Researcher: The starting design is a 63-residue minibinder against a MarR family DNA-binding transcriptional regulator from Eubacteriales.

The target sequence is: MLNSFDILINGHQFKKLYEREYDWVMKKYNLKKIEIEILYFISQCGEHNTAKDIAQIQYISKAHISNSIEDLSHKKYISVIGDSTDRRYMHLNVTESASPVIEDIEKVREHLLDILFHNITEEESELMIRISKKIVDNISEELK

The binder starts as: SDEKAIQAFIEFLADFLGGAKKIQDKKESSPDPDSPEVRREAVRLAREAFLDHLVKFSERLSQ

A model of the two together, with the target as the first chain:
């Protein structure tokens, strides 16, 4: 049975693992951890690509978002697009210059996924999906 | 506490399921949802959503 201490320790241990695995990317491109997270999110998010969207989804302060967007734009990894009276609503897109950075981020993500799911089969992951759906369905049925 | 552990587990399940459901959104005109390829992609998306959850969870712990 999981308890709060085990979950809290695992969260801190994952943070240590995450920072260790991304260290070479951070050094290679002179990027902070938060900037890597923002850049990758922009590369994946499609139409939810404004600074306001990022701050809400990633639980990042307005100051950190603003500083990160400024640095990424200065390095030419993102472009800021659109007419907006509020900078938080301007759209952000990755540039072709970001392609090598995103590729390296994807390598680290793949490695992290391999570590996390090393002894977990696809069948076990499918079981987790099915269990999750059953729980959601039970809640929905009860609320009818 | 145990309440926080239960909440984290529920959020994990929700994100894991949410990742898997993305395959349905992408494959509106797709072939059989039970095909090995579709199921494997759903697992991939669920695992990526789990990783994203761990990143968010670890950041909340270090606020």
């Amino acid at each position: 049975m999981l308890n709060s201490f085990d979950i809290l320790i695992n969260g801190h241990q994952f943070k240590k693992l995450y920072e260790r695995e991304y260290d070479w990317v951070m050094k290679k491109y002179n990027l902070k951890k938060i900037e890597i997270e923002i850049l990758y999110f922009i590369s994946q998010c499609g139409e939810h690509n404004t600074a306001k969207d990022i701050a809400q989804i990633q639980y990042i302060s307005k100051a950190h978002i603003s500083n990160s967007i400024e640095d990424l734009s200065h390095k030419k990894y993102i472009s800021v697009i659109g007419d907006s009276t509020d900078r938080r609503y301007m759209h952000l897109n990755v540039t072709e210059s970001a392609s090598p950075v995103i590729e390296d981020i994807e390598k680290v993500r793949e490695h992290l996924l391999d570590i996390l799911f090393h002894n977990i089969t696809e069948e076990e992951s499918e079981l987790m999906i099915r269990i999750s759906k059953k729980i959601v369905d039970n809640i929905s049925e009860e609320l009818k | 506490s145990d309440e926080k552990a239960i909440q984290a587990f529920i959020e994990f399940l929700a994100d894991f399921l949410g990742g898997a459901k993305k395959i349905q959104d992408k494959k509106e005109s797709s072939p059989d949802p039970d095909s090995p390829e579709v199921r494997r992609e759903a697992v991939r998306l669920a695992r990526e959503a789990f990783l994203d959850h761990l990143v968010k969870f670890s950041e909340r712990l270090s606020q």

How does it sit?

Modeller: Every structure and binding effect discussed here is predicted by computation, not measured. The binder lays two helices against a mostly helical surface. In its first helix, Leu13, Phe16, Leu17 and Ala20 cover the target's stretch from Met128 to Val136. In its second, Phe50, Leu51, Leu54 and Val55 meet a hydrophobic patch that includes the target's Phe14, Leu116 and Phe117. The binder's Arg39, Asp52 and Glu59 form salt bridges with the target's Glu126, Arg109 and Lys33, respectively.

Researcher: What does Q24L do, in the binder's first helix?

Modeller: The modelled interaction gets far stronger. Gln24 has no lasting contact with the target, whereas leucine settles against the target's Ile129, Arg130 and Lys133. Arginine and lysine have long hydrocarbon stems beneath their charges, so together with the isoleucine they probably offer a surface better suited to leucine than to a polar amide. Other contacts along the helix shift too. This mutant becomes the parent sequence, the design that later substitutions build on and are compared with.

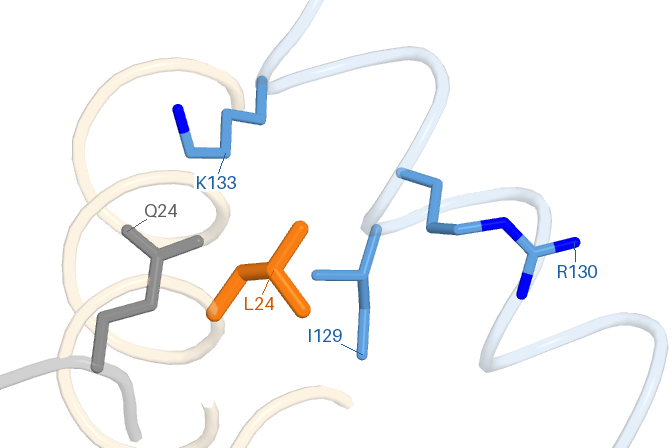
Q24L beside the target's Ile129, Arg130 and Lys133, with the old binder laid onto the new pose, the old side chain gray, the new one orange and target residues blue. Dashes in these pictures mark polar contacts in a single prediction; the text goes by what most predictions agree on, which may be fewer bonds.

Researcher: And A5V, near the start of that helix?

Modeller: It ranks about the same and is not kept. Alanine already touches the target's Ile7 and Leu8, and valine adds Ser4. Extra hydrocarbon against a small polar residue may be worth little.

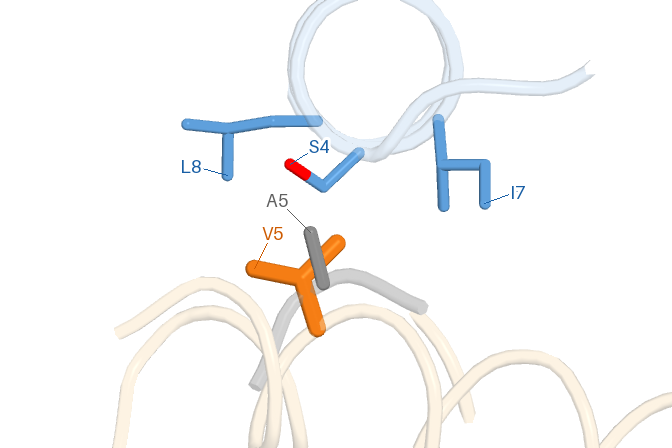
A5V with the target's Ser4, Ile7 and Leu8.

Researcher: What about L17N, midway along the first helix?

Modeller: The predicted effect is neutral, so leucine stays. Leu17 lies against the target's Ser132, Ile135 and Val136. Asparagine loses Ile135 but keeps the other two and makes a hydrogen bond to the serine, which may offset the lost hydrophobic contact.

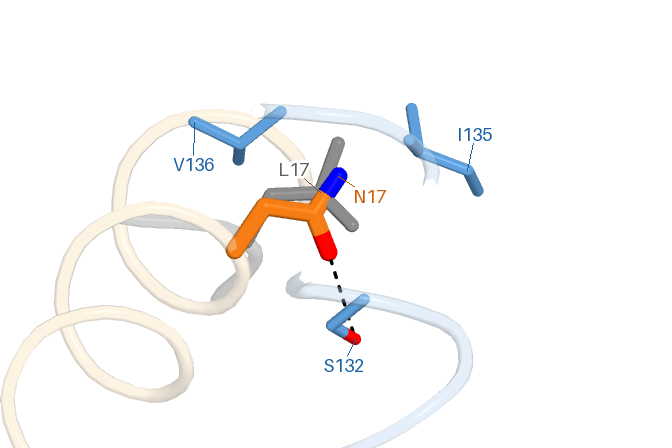
L17N with the target's Ser132, Ile135 and Val136.

Researcher: How does A5V/R40K fare, with one substitution in each helix?

Modeller: The pair comes out level in the prediction, and neither is retained. Valine again adds the target's Ser4 to Ile7 and Leu8. Lysine rests against the target's Glu122 as arginine does, preserving a long, positive side chain beside an acidic one.

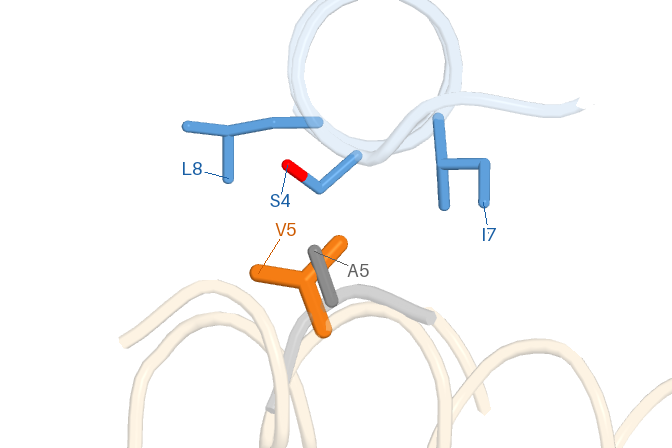
The A5V substitution of A5V/R40K, with the target's Ser4, Ile7 and Leu8.

Researcher: What happens with S30A, in the loop between the helices?

Modeller: The modelled interaction is essentially unchanged, and serine stays. Neither side chain holds a contact with the target. The salt bridge from the binder's Asp25 to the target's Lys133 disappears, without evident cost.

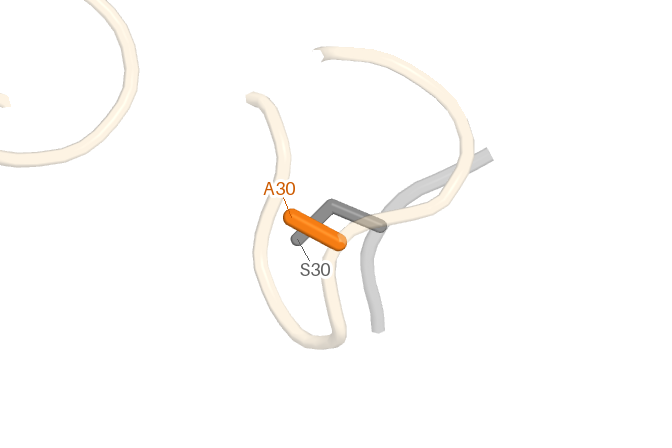
S30A, with no target residue near enough to draw.

Researcher: And L24I?

Modeller: By the score, it is equivalent to the parent sequence, which keeps leucine. Isoleucine covers the same target residues, Ile129, Arg130 and Lys133. Set beside the glutamine result, this suggests that hydrophobic bulk matters more here than where the side chain branches.

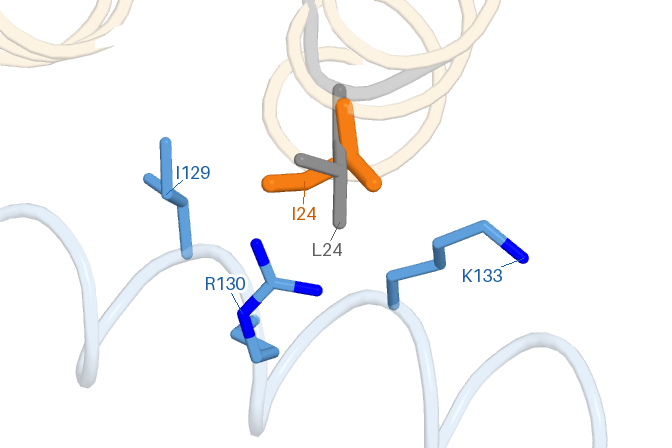
L24I with the target's Ile129, Arg130 and Lys133.

Researcher: What does D2S do, at the tip of the first helix?

Modeller: It ranks neither better nor worse and is set aside. Aspartate lies against the target's Ser4 and hydrogen bonds to it, while the shorter serine only grazes it. That bond at the edge of the interface seems dispensable.

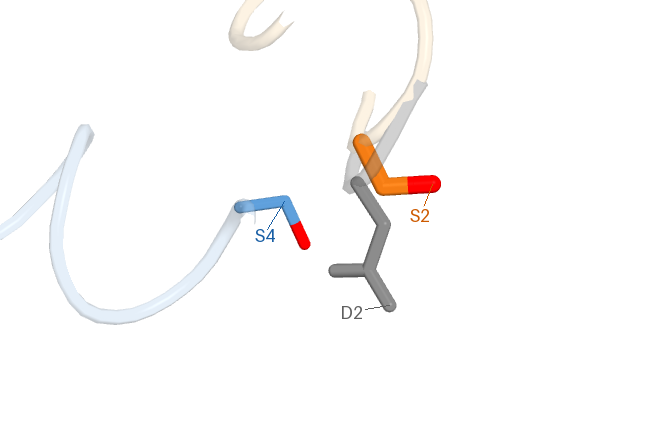
D2S with the target's Ser4.

Researcher: How about K56I, late in the second helix?

Modeller: This mutant comes out ahead in the prediction and becomes the parent sequence. Both lysine and isoleucine lean on Tyr59, in a target loop, so the contacts alone do not explain the gain. Plausibly, a compact hydrophobic side chain suits the aromatic ring better than a flexible, charged one.

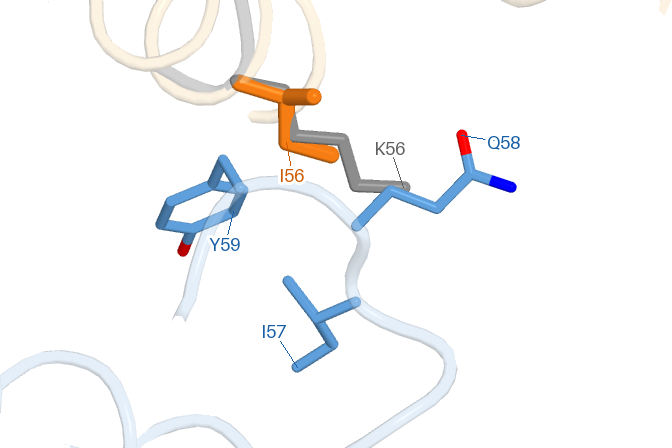
K56I with the target's Ile57, Gln58 and Tyr59.

Researcher: What comes of I6Y, in the first helix?

Modeller: The prediction puts it level with the parent sequence, so isoleucine remains. Ile6 only brushes the target's Leu2, Ser4 and Ile7. Tyrosine makes fuller contact with the target's Asn3, Ser4 and Ile7, and hydrogen bonds to the backbone of its Leu2 and Ser4. The added contacts bring no predicted benefit, perhaps because polar groups near the end of the target chain are served equally well by water.

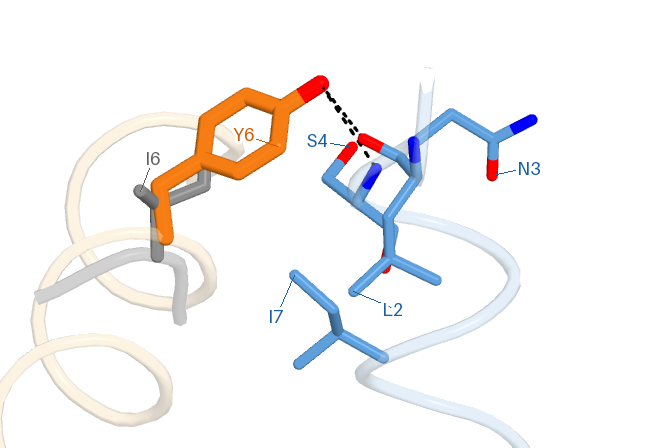
I6Y with the target's Leu2, Asn3, Ser4 and Ile7.

Researcher: And R60K, near the end of the second helix?

Modeller: The predicted effect is negligible, and the substitution is not adopted here. Arginine skims the target's Gln58 and Tyr59, and lysine makes no persistent contact. The charge is conserved, and there is little contact to lose.

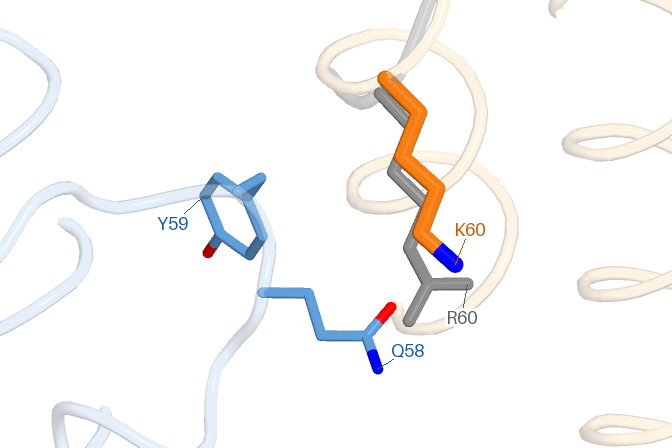
R60K with the target's Gln58 and Tyr59.

Researcher: What about R44K, earlier in that helix?

Modeller: The ranking holds steady, and arginine stays. Neither residue engages the target consistently, so exchanging one positive side chain for another leaves the interface as it is.

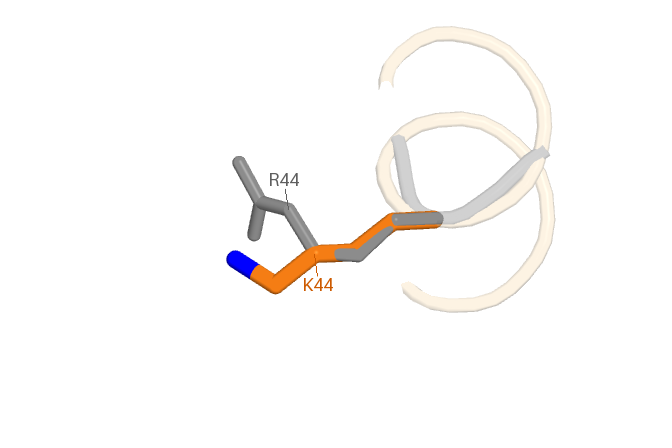
R44K, with no target residue within drawing range.

Researcher: How does R39Y/F57A do, toward opposite ends of the second helix?

Modeller: It is inferior by the score, so both substitutions are dropped. Arg39 forms a salt bridge with the target's Glu126. Tyrosine still touches that glutamate and hydrogen bonds to the backbone of the target's Glu122, but it cannot pair charges. Meanwhile, Phe57 rests against the target's Ile7 and Gly11, contacts that the small alanine does not maintain. Either loss could be responsible, and neither substitution appears alone.

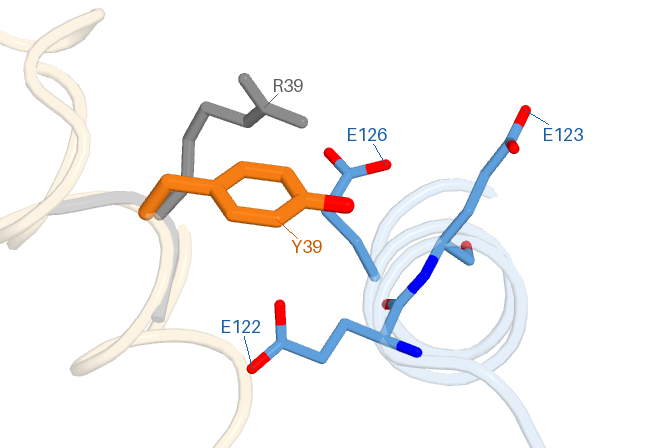
The R39Y substitution of R39Y/F57A, with the target's Glu122, Glu123 and Glu126.

Researcher: What does F50W do, in the middle of the second helix?

Modeller: The modelled interaction gets weaker, and phenylalanine is retained. Phe50 sits against the target's Phe117, and tryptophan extends that contact to Ser125, Met128 and Ile129. On the other helix, however, the binder's Lys21 loses its contact with the target's Val136 and its salt bridge to Asp137, although it also leaves the like-charged Lys133. One reading is that the larger ring crowds the site and disturbs the seating of the first helix.

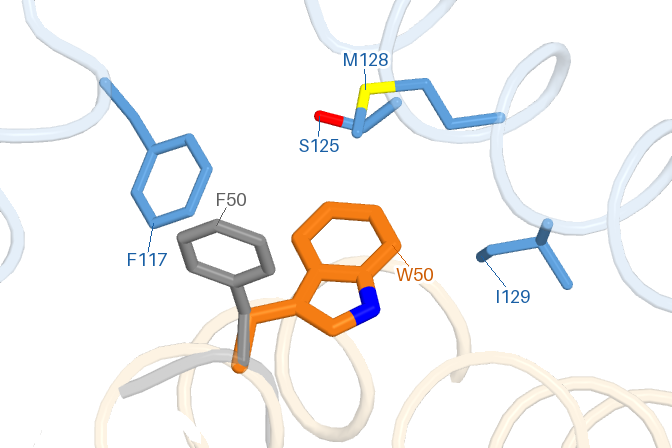
F50W with the target's Phe117, Ser125, Met128 and Ile129.

Researcher: And E59V, further along that helix?

Modeller: It ranks about equally, so glutamate stays. Glu59 forms salt bridges with the target's Lys15 and Lys33 and touches its Tyr59, but also sits near its negatively charged Glu37. Valine keeps only the tyrosine contact, while the binder's Val55 now reaches the target's Glu37. Lost attraction and relieved repulsion may roughly cancel.

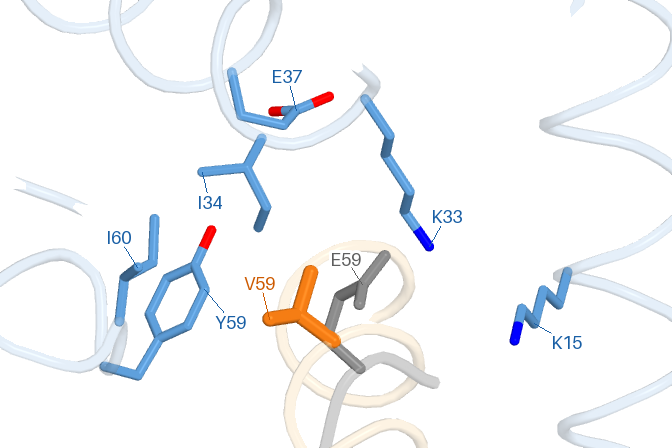
E59V with the target's Lys15, Lys33, Glu37 and Tyr59 among the residues drawn.

Researcher: What is the outcome for A14M/R60K, with one substitution in each helix?

Modeller: The pair is superior by the score, and both enter the parent sequence. Ala14 has no regular target contact, while the longer methionine just reaches the target's Ile139. At binder position 60, arginine skims the target's Gln58 and Tyr59, and lysine only Gln58. Since R60K alone is neutral on the same parent sequence, methionine is the likelier source of the gain, though the two could act together. Its hydrophobic tip suits isoleucine, but so faint a contact is an incomplete explanation.

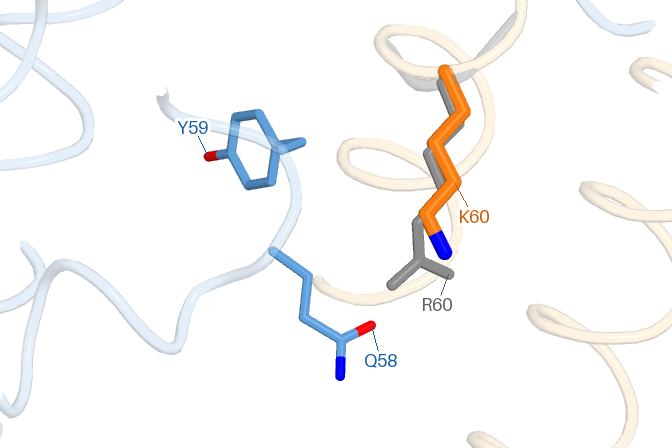
The R60K substitution of A14M/R60K, with the target's Gln58 and Tyr59.

Researcher: How does E48I fare, midway along the second helix?

Modeller: There is no appreciable predicted effect, and glutamate remains. Both side chains lie at the fringe of the target's Arg109 and Leu113, apparently too far out for either charge or hydrophobicity to count.

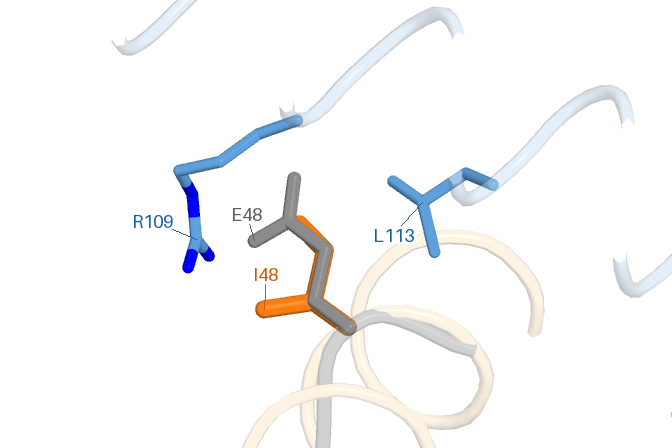
E48I with the target's Arg109 and Leu113.

Researcher: What does A5V do in the present parent sequence?

Modeller: It comes out even in the prediction and is not taken up. Here alanine touches only the target's Leu8, and valine adds Ser4 and Ile7. The binder's Ile6 loses its own contact with that isoleucine, so the helix may simply be trading one contact for another.

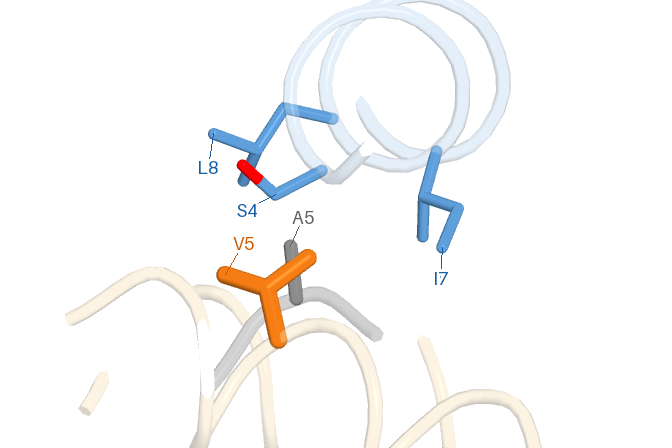
A5V beside the target's Ser4, Ile7 and Leu8.

Researcher: And A5V/E48V?

Modeller: The modelled interaction is about as strong as before, so the parent sequence stands. Val5 again extends alanine's contact from the target's Leu8 to Ser4 and Ile7, as the binder's Ile6 lets go of the latter. Val48, like glutamate, only grazes the target's Arg109 and Leu113.

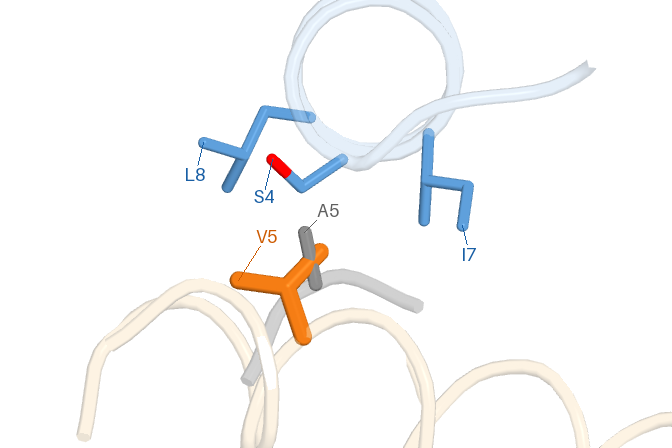
The A5V substitution of A5V/E48V, with the target's Ser4, Ile7 and Leu8.

Researcher: Which design ranks best overall?

Modeller: The one carrying A14M/Q24L/K56I/R60K. It ranks far better than the starting design, and its interface is predicted with confidence.

Its sequence is: SDEKAIQAFIEFLMDFLGGAKKILDKKESSPDPDSPEVRREAVRLAREAFLDHLVIFSEKLSQ

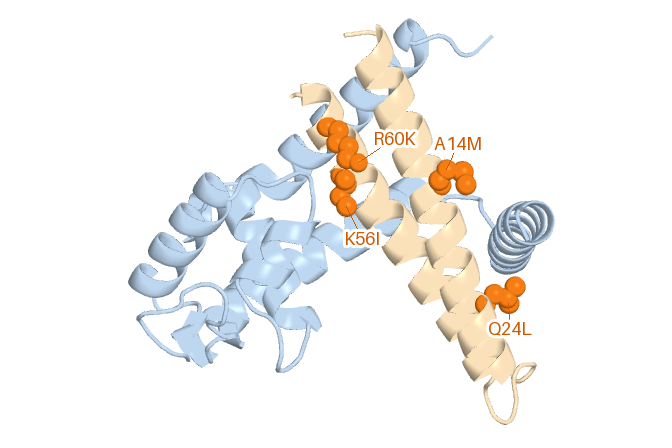
The whole final complex, with the target pale blue, the binder pale orange and the side chains that differ from the start as orange spheres.

Researcher: What does this target want from a binder?

Modeller: The predictions favor extending hydrophobic contact around an existing core. Binder position 24 matters most among the changes, taking leucine or isoleucine against the target's Ile129 and the stems of its Arg130 and Lys133. Isoleucine is preferred to lysine at binder position 56, beside the target's Tyr59. Methionine at binder position 14 probably helps, though it appears only together with R60K.

In the modelled core, the binder's Phe50, Leu51, Leu54 and Val55 cover the target's Phe14, Tyr18, Leu112, Leu113, Leu116 and Phe117. The binder's Arg47 hydrogen bonds to the target's Ser125 and the backbone of Ile120 and Thr121, and the binder's Asp52 pairs with the target's Arg109. Of these binder residues, only Phe50 is varied, so the importance of the others is inferred from their contacts.

The predictions argue against enlarging the binder's Phe50 to tryptophan, and against giving up its Arg39 salt bridge and Phe57 ring together. They are largely indifferent to the substitutions tried at binder positions 2, 5, 6, 17, 30, 40, 44, 48 and 59. They favor a side chain whose size and chemistry fit its patch of the target over one that merely touches more residues.